Q: The target is a plasmid stabilization protein from Candidatus Kaiserbacteria: MKLRLIPQATQDLHDIRAYLVPHSSSGAEHVRLAIESTIDLLALFPGIARNTDIEDVRVILVTSYPYLVYHRLTKKEVVVIHVRHSSRDFPTSSELERQ

The starting binder is a nanobody: QVQLQESGGGLVQAGGSLRLSCAASERLSNLKAMGWFRQGPGKEREFAAAIRWSTGKTYYADSVKGRFTISRDNDKNTVYLQMNSLKPDDTAVYYCAAVPPGRPYPSYDPLGLPYWGQGTQVTVSS

The predicted pose of the binder on its target:
Amino acid sequence: MKLRLIPQATQDLHDIRAYLVPHSSSGAEHVRLAIESTIDLLALFPGIARNTDIEDVRVILVTSYPYLVYHRLTKKEVVVIHVRHSSRDFPTSSELERQ
Amino acid sequence: QVQLQESGGGLVQAGGSLRLSCAASERLSNLKAMGWFRQGPGKEREFAAAIRWSTGKTYYADSVKGRFTISRDNDKNTVYLQMNSLKPDDTAVYYCAAVPPGRPYPSYDPLGLPYWGQGTQVTVSS
């Protein structure tokens, strides 16, 4: 399957890096690689993710780190919508609706 | 049409090792990936390990990192899972999965899911 990030998801990745780099640049790099690896695996095996209460929105936990990848599946692609720390509130329906 | 054949399962004592094999049929040219999933008693099927065919990049579940090693034999369309330092919690049916080229996901084609093997039982006794 092809992989696409909407602008919000790209911004989420930038925000995560900006938060982590001042505390540990090596930690930030490990988290980045783990997120990328989890997203790559998701594109190979979409069935590893779980459904959410919001129609067509699925979620997967990042390997080794407490981050969640929210996404939708289309005919041809995995569309990453948000990447959030697992301690944050579940995204609202408006935040997850197709924009 | 796709046939996946697992082998190498069995009974082993805790701390022991097993090597699983899975051969894909010759009809699966240019595989995207192969991997292993497992289903323990009373549990849902969970991801264990995978390998991307074109690059050899490997992926592991946290529960098996450092103990399991996935590898491939390009010439035989075969994937292996070396399982070391086995624990009773590793007891499961292990399923091979293969991702063929060009499969659209998901709304058109149930065959867009990975192909599954029949499973091989691994039992780890204390």

Where do they meet?

A: Every structure and binding effect here is predicted by computer, not measured in a laboratory. Numbering runs sequentially along each chain, without an antibody scheme. The nanobody's framework and CDR loops cover a hydrophobic patch of target L41, L44, F45 and I48, bordered by the acidic D40.

Q: The first round is P106Q, at a CDR3 proline resting against target K75. What happens?

A: Predicted binding is about the same, so the starting design remains the current lead. The glutamine makes no stable contact, suggesting that the proline's contact matters little.

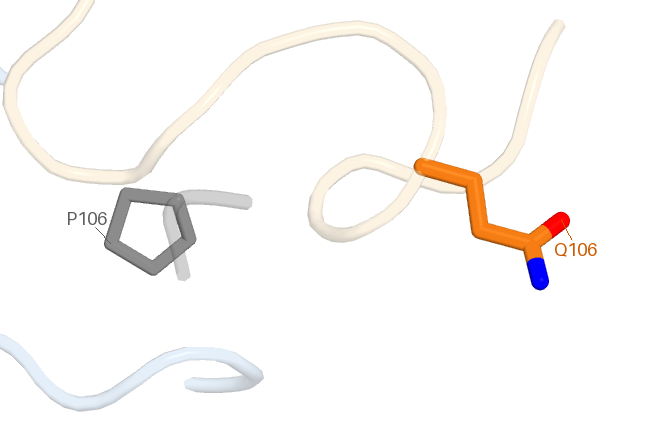
P106Q, with no target residue near enough to draw; close-ups show old side chains gray, new ones orange and target residues blue. These views use one predicted model apiece and draw its polar contacts as dashes; some don't hold up in repeat predictions, and the text doesn't count them.

Q: What about Y59T with Y105L? In CDR2, Y59 lies against target D40, L41 and L44; in CDR3, Y105 meets target M1, P46 and L73.

A: The pair brings a large predicted loss and is dropped. The nanobody cannot be placed reliably, and either tyrosine's removal could be responsible.

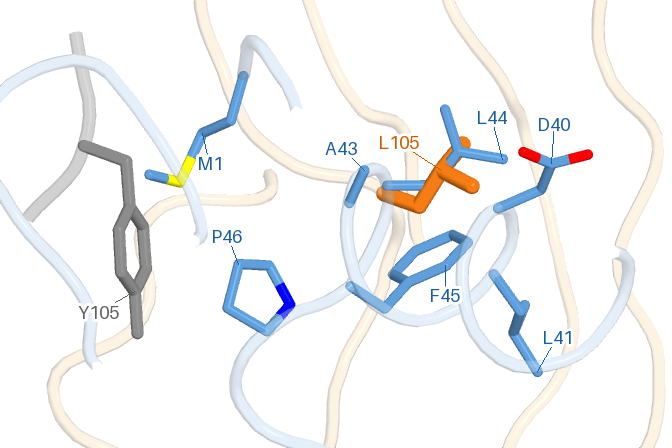
Y105L overlaid on the earlier pose, with target residues including M1, F45 and P46.

Q: P104Y changes a CDR3 proline with no stable target contact. How does it fare?

A: It is predicted to improve binding and becomes the current lead. The tyrosine only grazes target M1 and K75, so contacts hardly explain the gain.

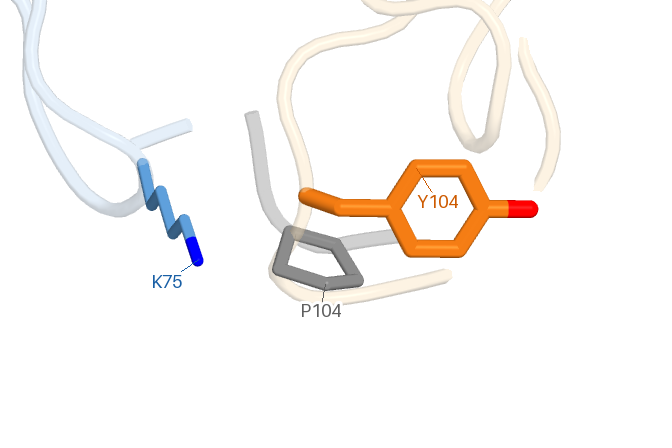
P104Y beside target K75.

Q: And Y59S alone, replacing the ring against target D40, L41 and L44?

A: This is predicted to impair binding severely, and Y59 stays. No dependable pose emerges, probably because serine cannot cover the leucines as a broad aromatic ring does.

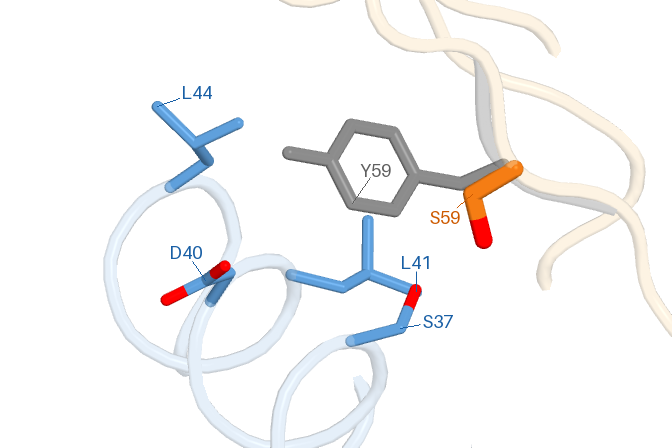
Y59S overlaid on the earlier pose, with target S37, D40, L41 and L44.

Q: G102A and Y108K alter two CDR3 residues without stable target contacts. What follows?

A: Predicted binding holds level, and neither is kept. Neither new residue engages the target, while binder D62 loses its packing against target T63.

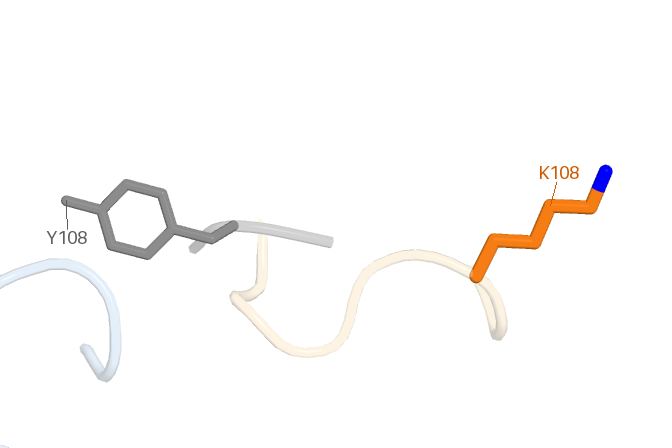
Y108K, with no target residue near enough to draw.

Q: This round combines K32I, K57Q, Y59K and V99L. K32 in CDR1 brushes target M1 and L44, K57 in CDR2 forms a salt bridge with target D40, Y59 covers the leucines, and V99 in CDR3 meets target F45. The result?

A: A large predicted loss, so all are discarded. The pose becomes uncertain. Losing Y59 may be enough, judging by Y59S, but the effects cannot be separated.

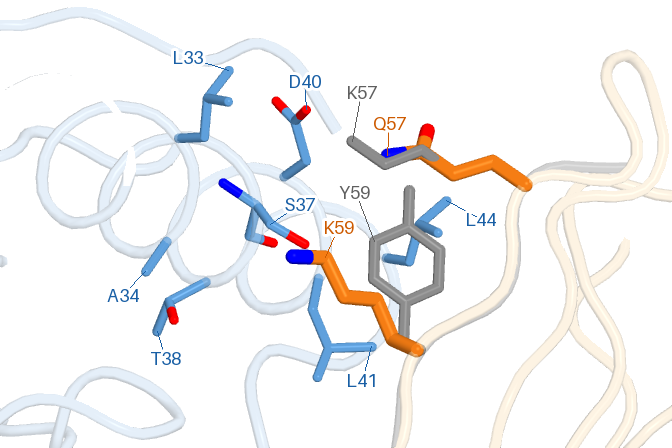
Y59K and K57Q overlaid on the earlier pose, with target residues including S37, D40, L41 and L44.

Q: What does M34V do, at a CDR1 methionine that grazes target F45?

A: It is predicted to impair binding sharply and is not adopted here. Valine still grazes F45, but the pose shifts and binder D62 stops packing against target T63. This position usually faces the nanobody's core, so the effect may be indirect.

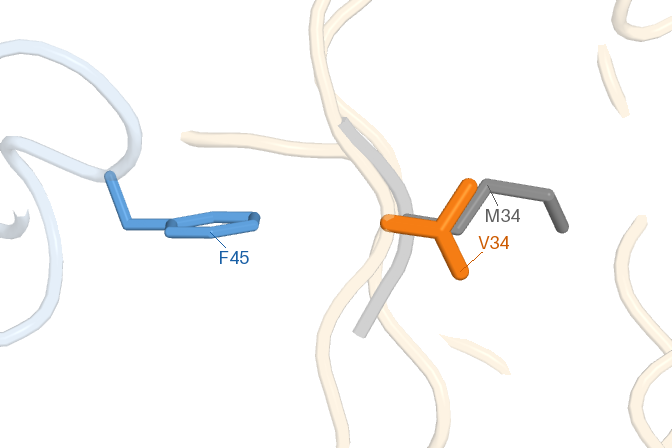
M34V near target F45.

Q: And R103P, where the CDR3 arginine lightly touches target K75?

A: Predicted binding scarcely moves, and the current lead stands. Proline gives up that touch, which appears dispensable.

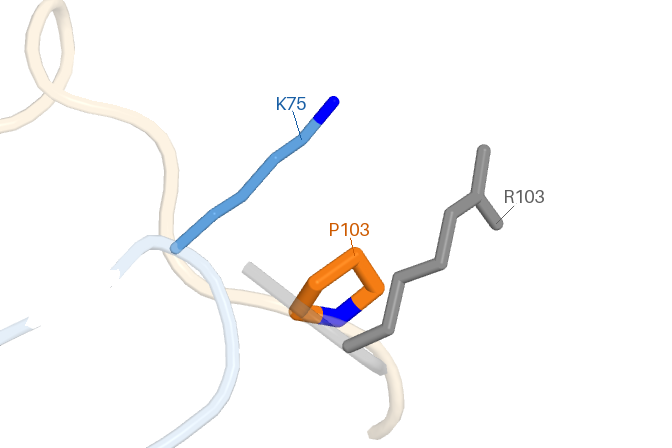
R103P near target K75.

Q: R52 in CDR2 leans on target L44. How does R52Y do?

A: The predicted loss is large, so arginine stays. There is no reliable pose to inspect; perhaps a rigid ring cannot fit where the flexible arginine lies.

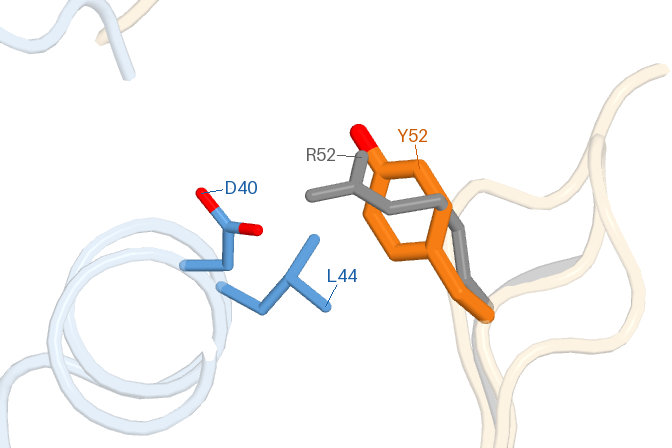
R52Y overlaid on the earlier pose, with target D40 and L44.

Q: What about Y59R, at the tyrosine facing target D40, L41 and L44?

A: It is rejected with a large predicted loss, leaving no trustworthy pose. Arginine could in principle pair with D40, but length and charge seem not to replace the ring's packing.

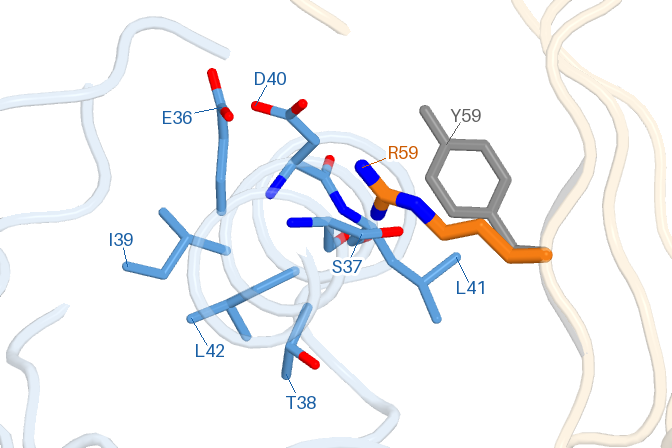
Y59R overlaid on the earlier pose, with target residues including S37, D40 and L41.

Q: G102D puts an acid at a CDR3 glycine with no stable target contact. What happens?

A: A predicted gain makes this the current lead. The aspartate has no consistent partner in this model either, so the contacts leave the gain unexplained.

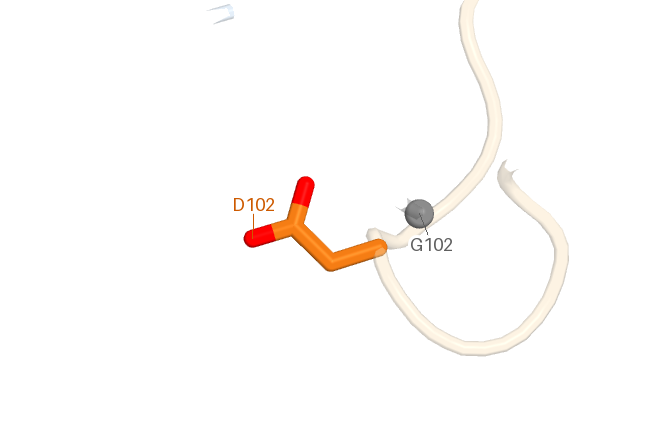
G102D, with no target residue near enough to draw.

Q: A50 in CDR2 sits against target F45. What comes of A50L?

A: Leucine is predicted to impair binding greatly, so alanine is retained. The nanobody has no clear placement, suggesting too little room for a larger side chain, even a hydrophobic one.

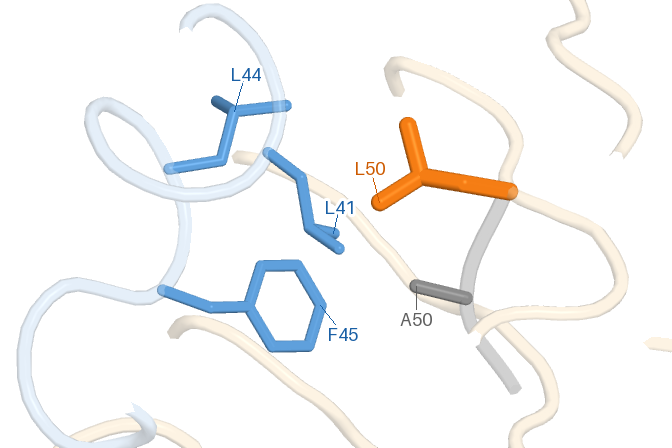
A50L with target L41, L44 and F45.

Q: And A33R with P114R? A33 in CDR1 contacts target L44 and F45, and P114 in CDR3 also meets F45.

A: Together they give a large predicted loss and are dropped. No convincing pose remains. Bulky, charged residues probably suit this hydrophobic patch poorly, though neither is tested alone.

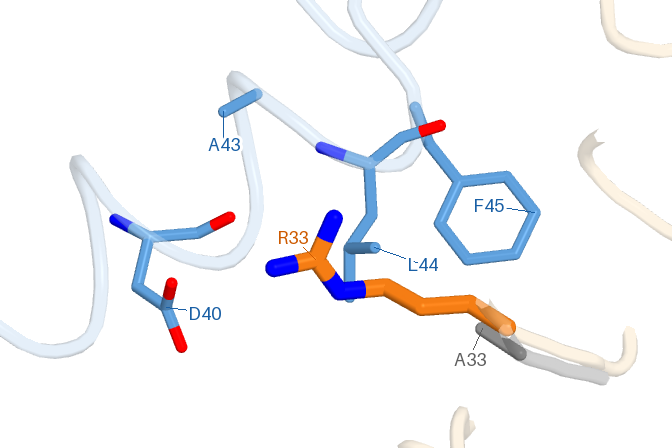
A33R overlaid on the earlier pose, with target D40, A43, L44 and F45.

Q: V99A, P110L, L111I and P114G all fall in CDR3. V99 and P114 touch target F45, P110 target M1, and L111 target L73. How does this round go?

A: It is predicted to impair binding, and the current lead stays. A99 still meets target F45, L110 reaches target R58 and L73, and Y104 settles against target K75 and K76. However, I111 and G114 lose contact, which may outweigh the additions.

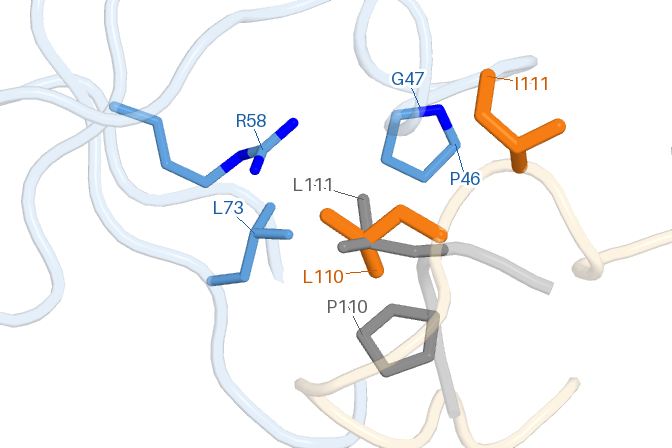
P110L and L111I with target P46, G47, R58 and L73.

Q: What about K32E with K57R? K32 skims target M1 and L44, while K57 pairs with target D40.

A: The pair is predicted to improve binding and is carried forward. E32 rests on target L44, and R57 forms salt bridges with target E36 and D40 while touching S37. Binder F47 loses target I48. Better charge pairing may help, but either substitution could supply the gain.

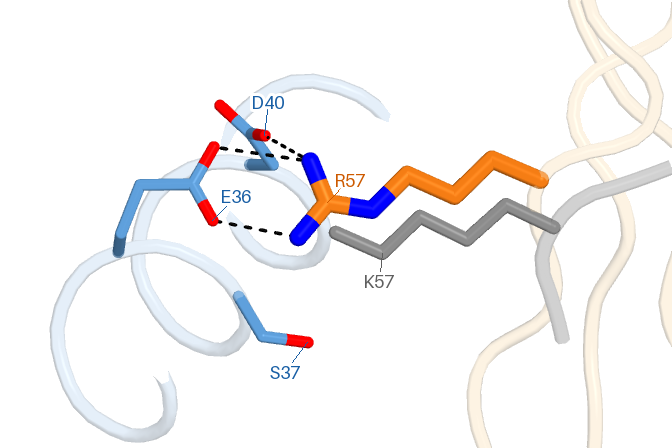
K57R with target E36, S37 and D40.

Q: Now come M34V, W53F, R57K and L111D. M34 grazes target F45, R57 holds target E36, S37 and D40, and neither W53 in CDR2 nor L111 currently has a stable contact. What is the outcome?

A: A predicted gain, and all four enter the current lead. V34 still grazes target F45, K57 keeps target S37 and D40 but loses E36, and F53 and D111 have no consistent partners. Binder Y59 gains target S37, while A50 loses target F45. These contacts do not clearly explain the gain. M34V alone gave a large predicted loss, so its effect may depend on the surrounding sequence.

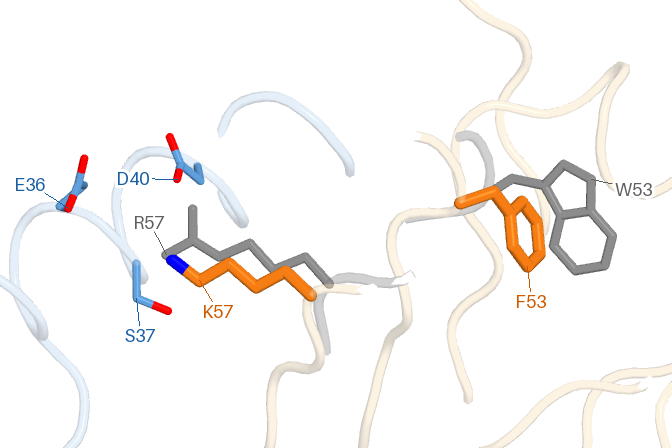
R57K and W53F with target E36, S37 and D40.

Q: And A33G with D102N? A33 contacts target L44 and F45, while D102 by now touches target M1 and hydrogen-bonds to the backbone of M1 and K2.

A: Predicted binding is essentially unchanged, so neither is kept. G33 only brushes target L44, N102 disengages, K57 loses target S37 and D40, and Y59 loses S37. New contacts may compensate: E32 with target L44, A50 with target F45, and a hydrogen bond from R52 to the backbone of target D40.

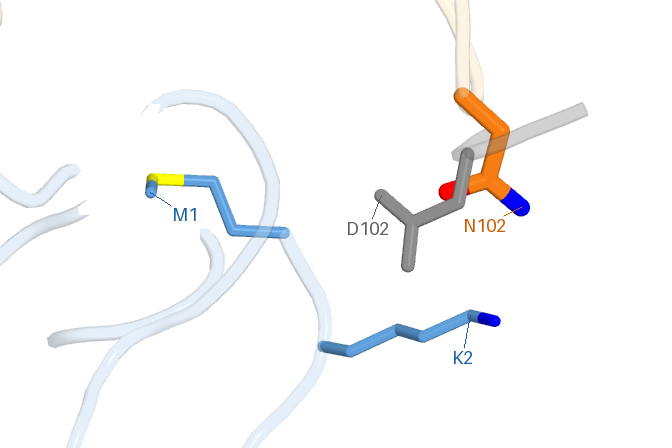
D102N with target M1 and K2.

Q: Which design is best overall?

A: The one carrying K32E, M34V, W53F, G102D, P104Y and L111D, with position 57 back to lysine: QVQLQESGGGLVQAGGSLRLSCAASERLSNLEAVGWFRQGPGKEREFAAAIRFSTGKTYYADSVKGRFTISRDNDKNTVYLQMNSLKPDDTAVYYCAAVPPDRYYPSYDPDGLPYWGQGTQVTVSS

It shows a large predicted gain over the start, with a confidently modelled interface.

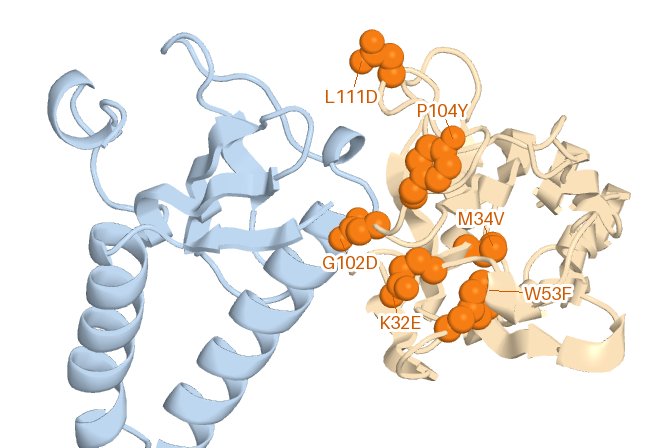
The final complex, with the target pale blue, the binder pale orange and side chains that differ from the start as orange spheres.

Q: What does this target want from a binder?

A: The predictions favor close cover of target L41, L44 and F45. On the binder, that means aromatic Y59, flexible R52 and a small residue at 50, supported by A33, F37, F47, V99 and P114.

Around the rim they favor polar partners: lysine or arginine at 57 for target D40, and aspartate at 102 near the target's N terminus, though those contacts appear replaceable. Tyrosine at 104 is favored for unclear reasons. Binder D62 and K65 hydrogen-bond to target S64, and binder E44 pairs with target R50, but no round tests them.

They disfavor replacing Y59 with small or charged residues, putting tyrosine at 52, and crowding target F45 with bulkier or charged side chains.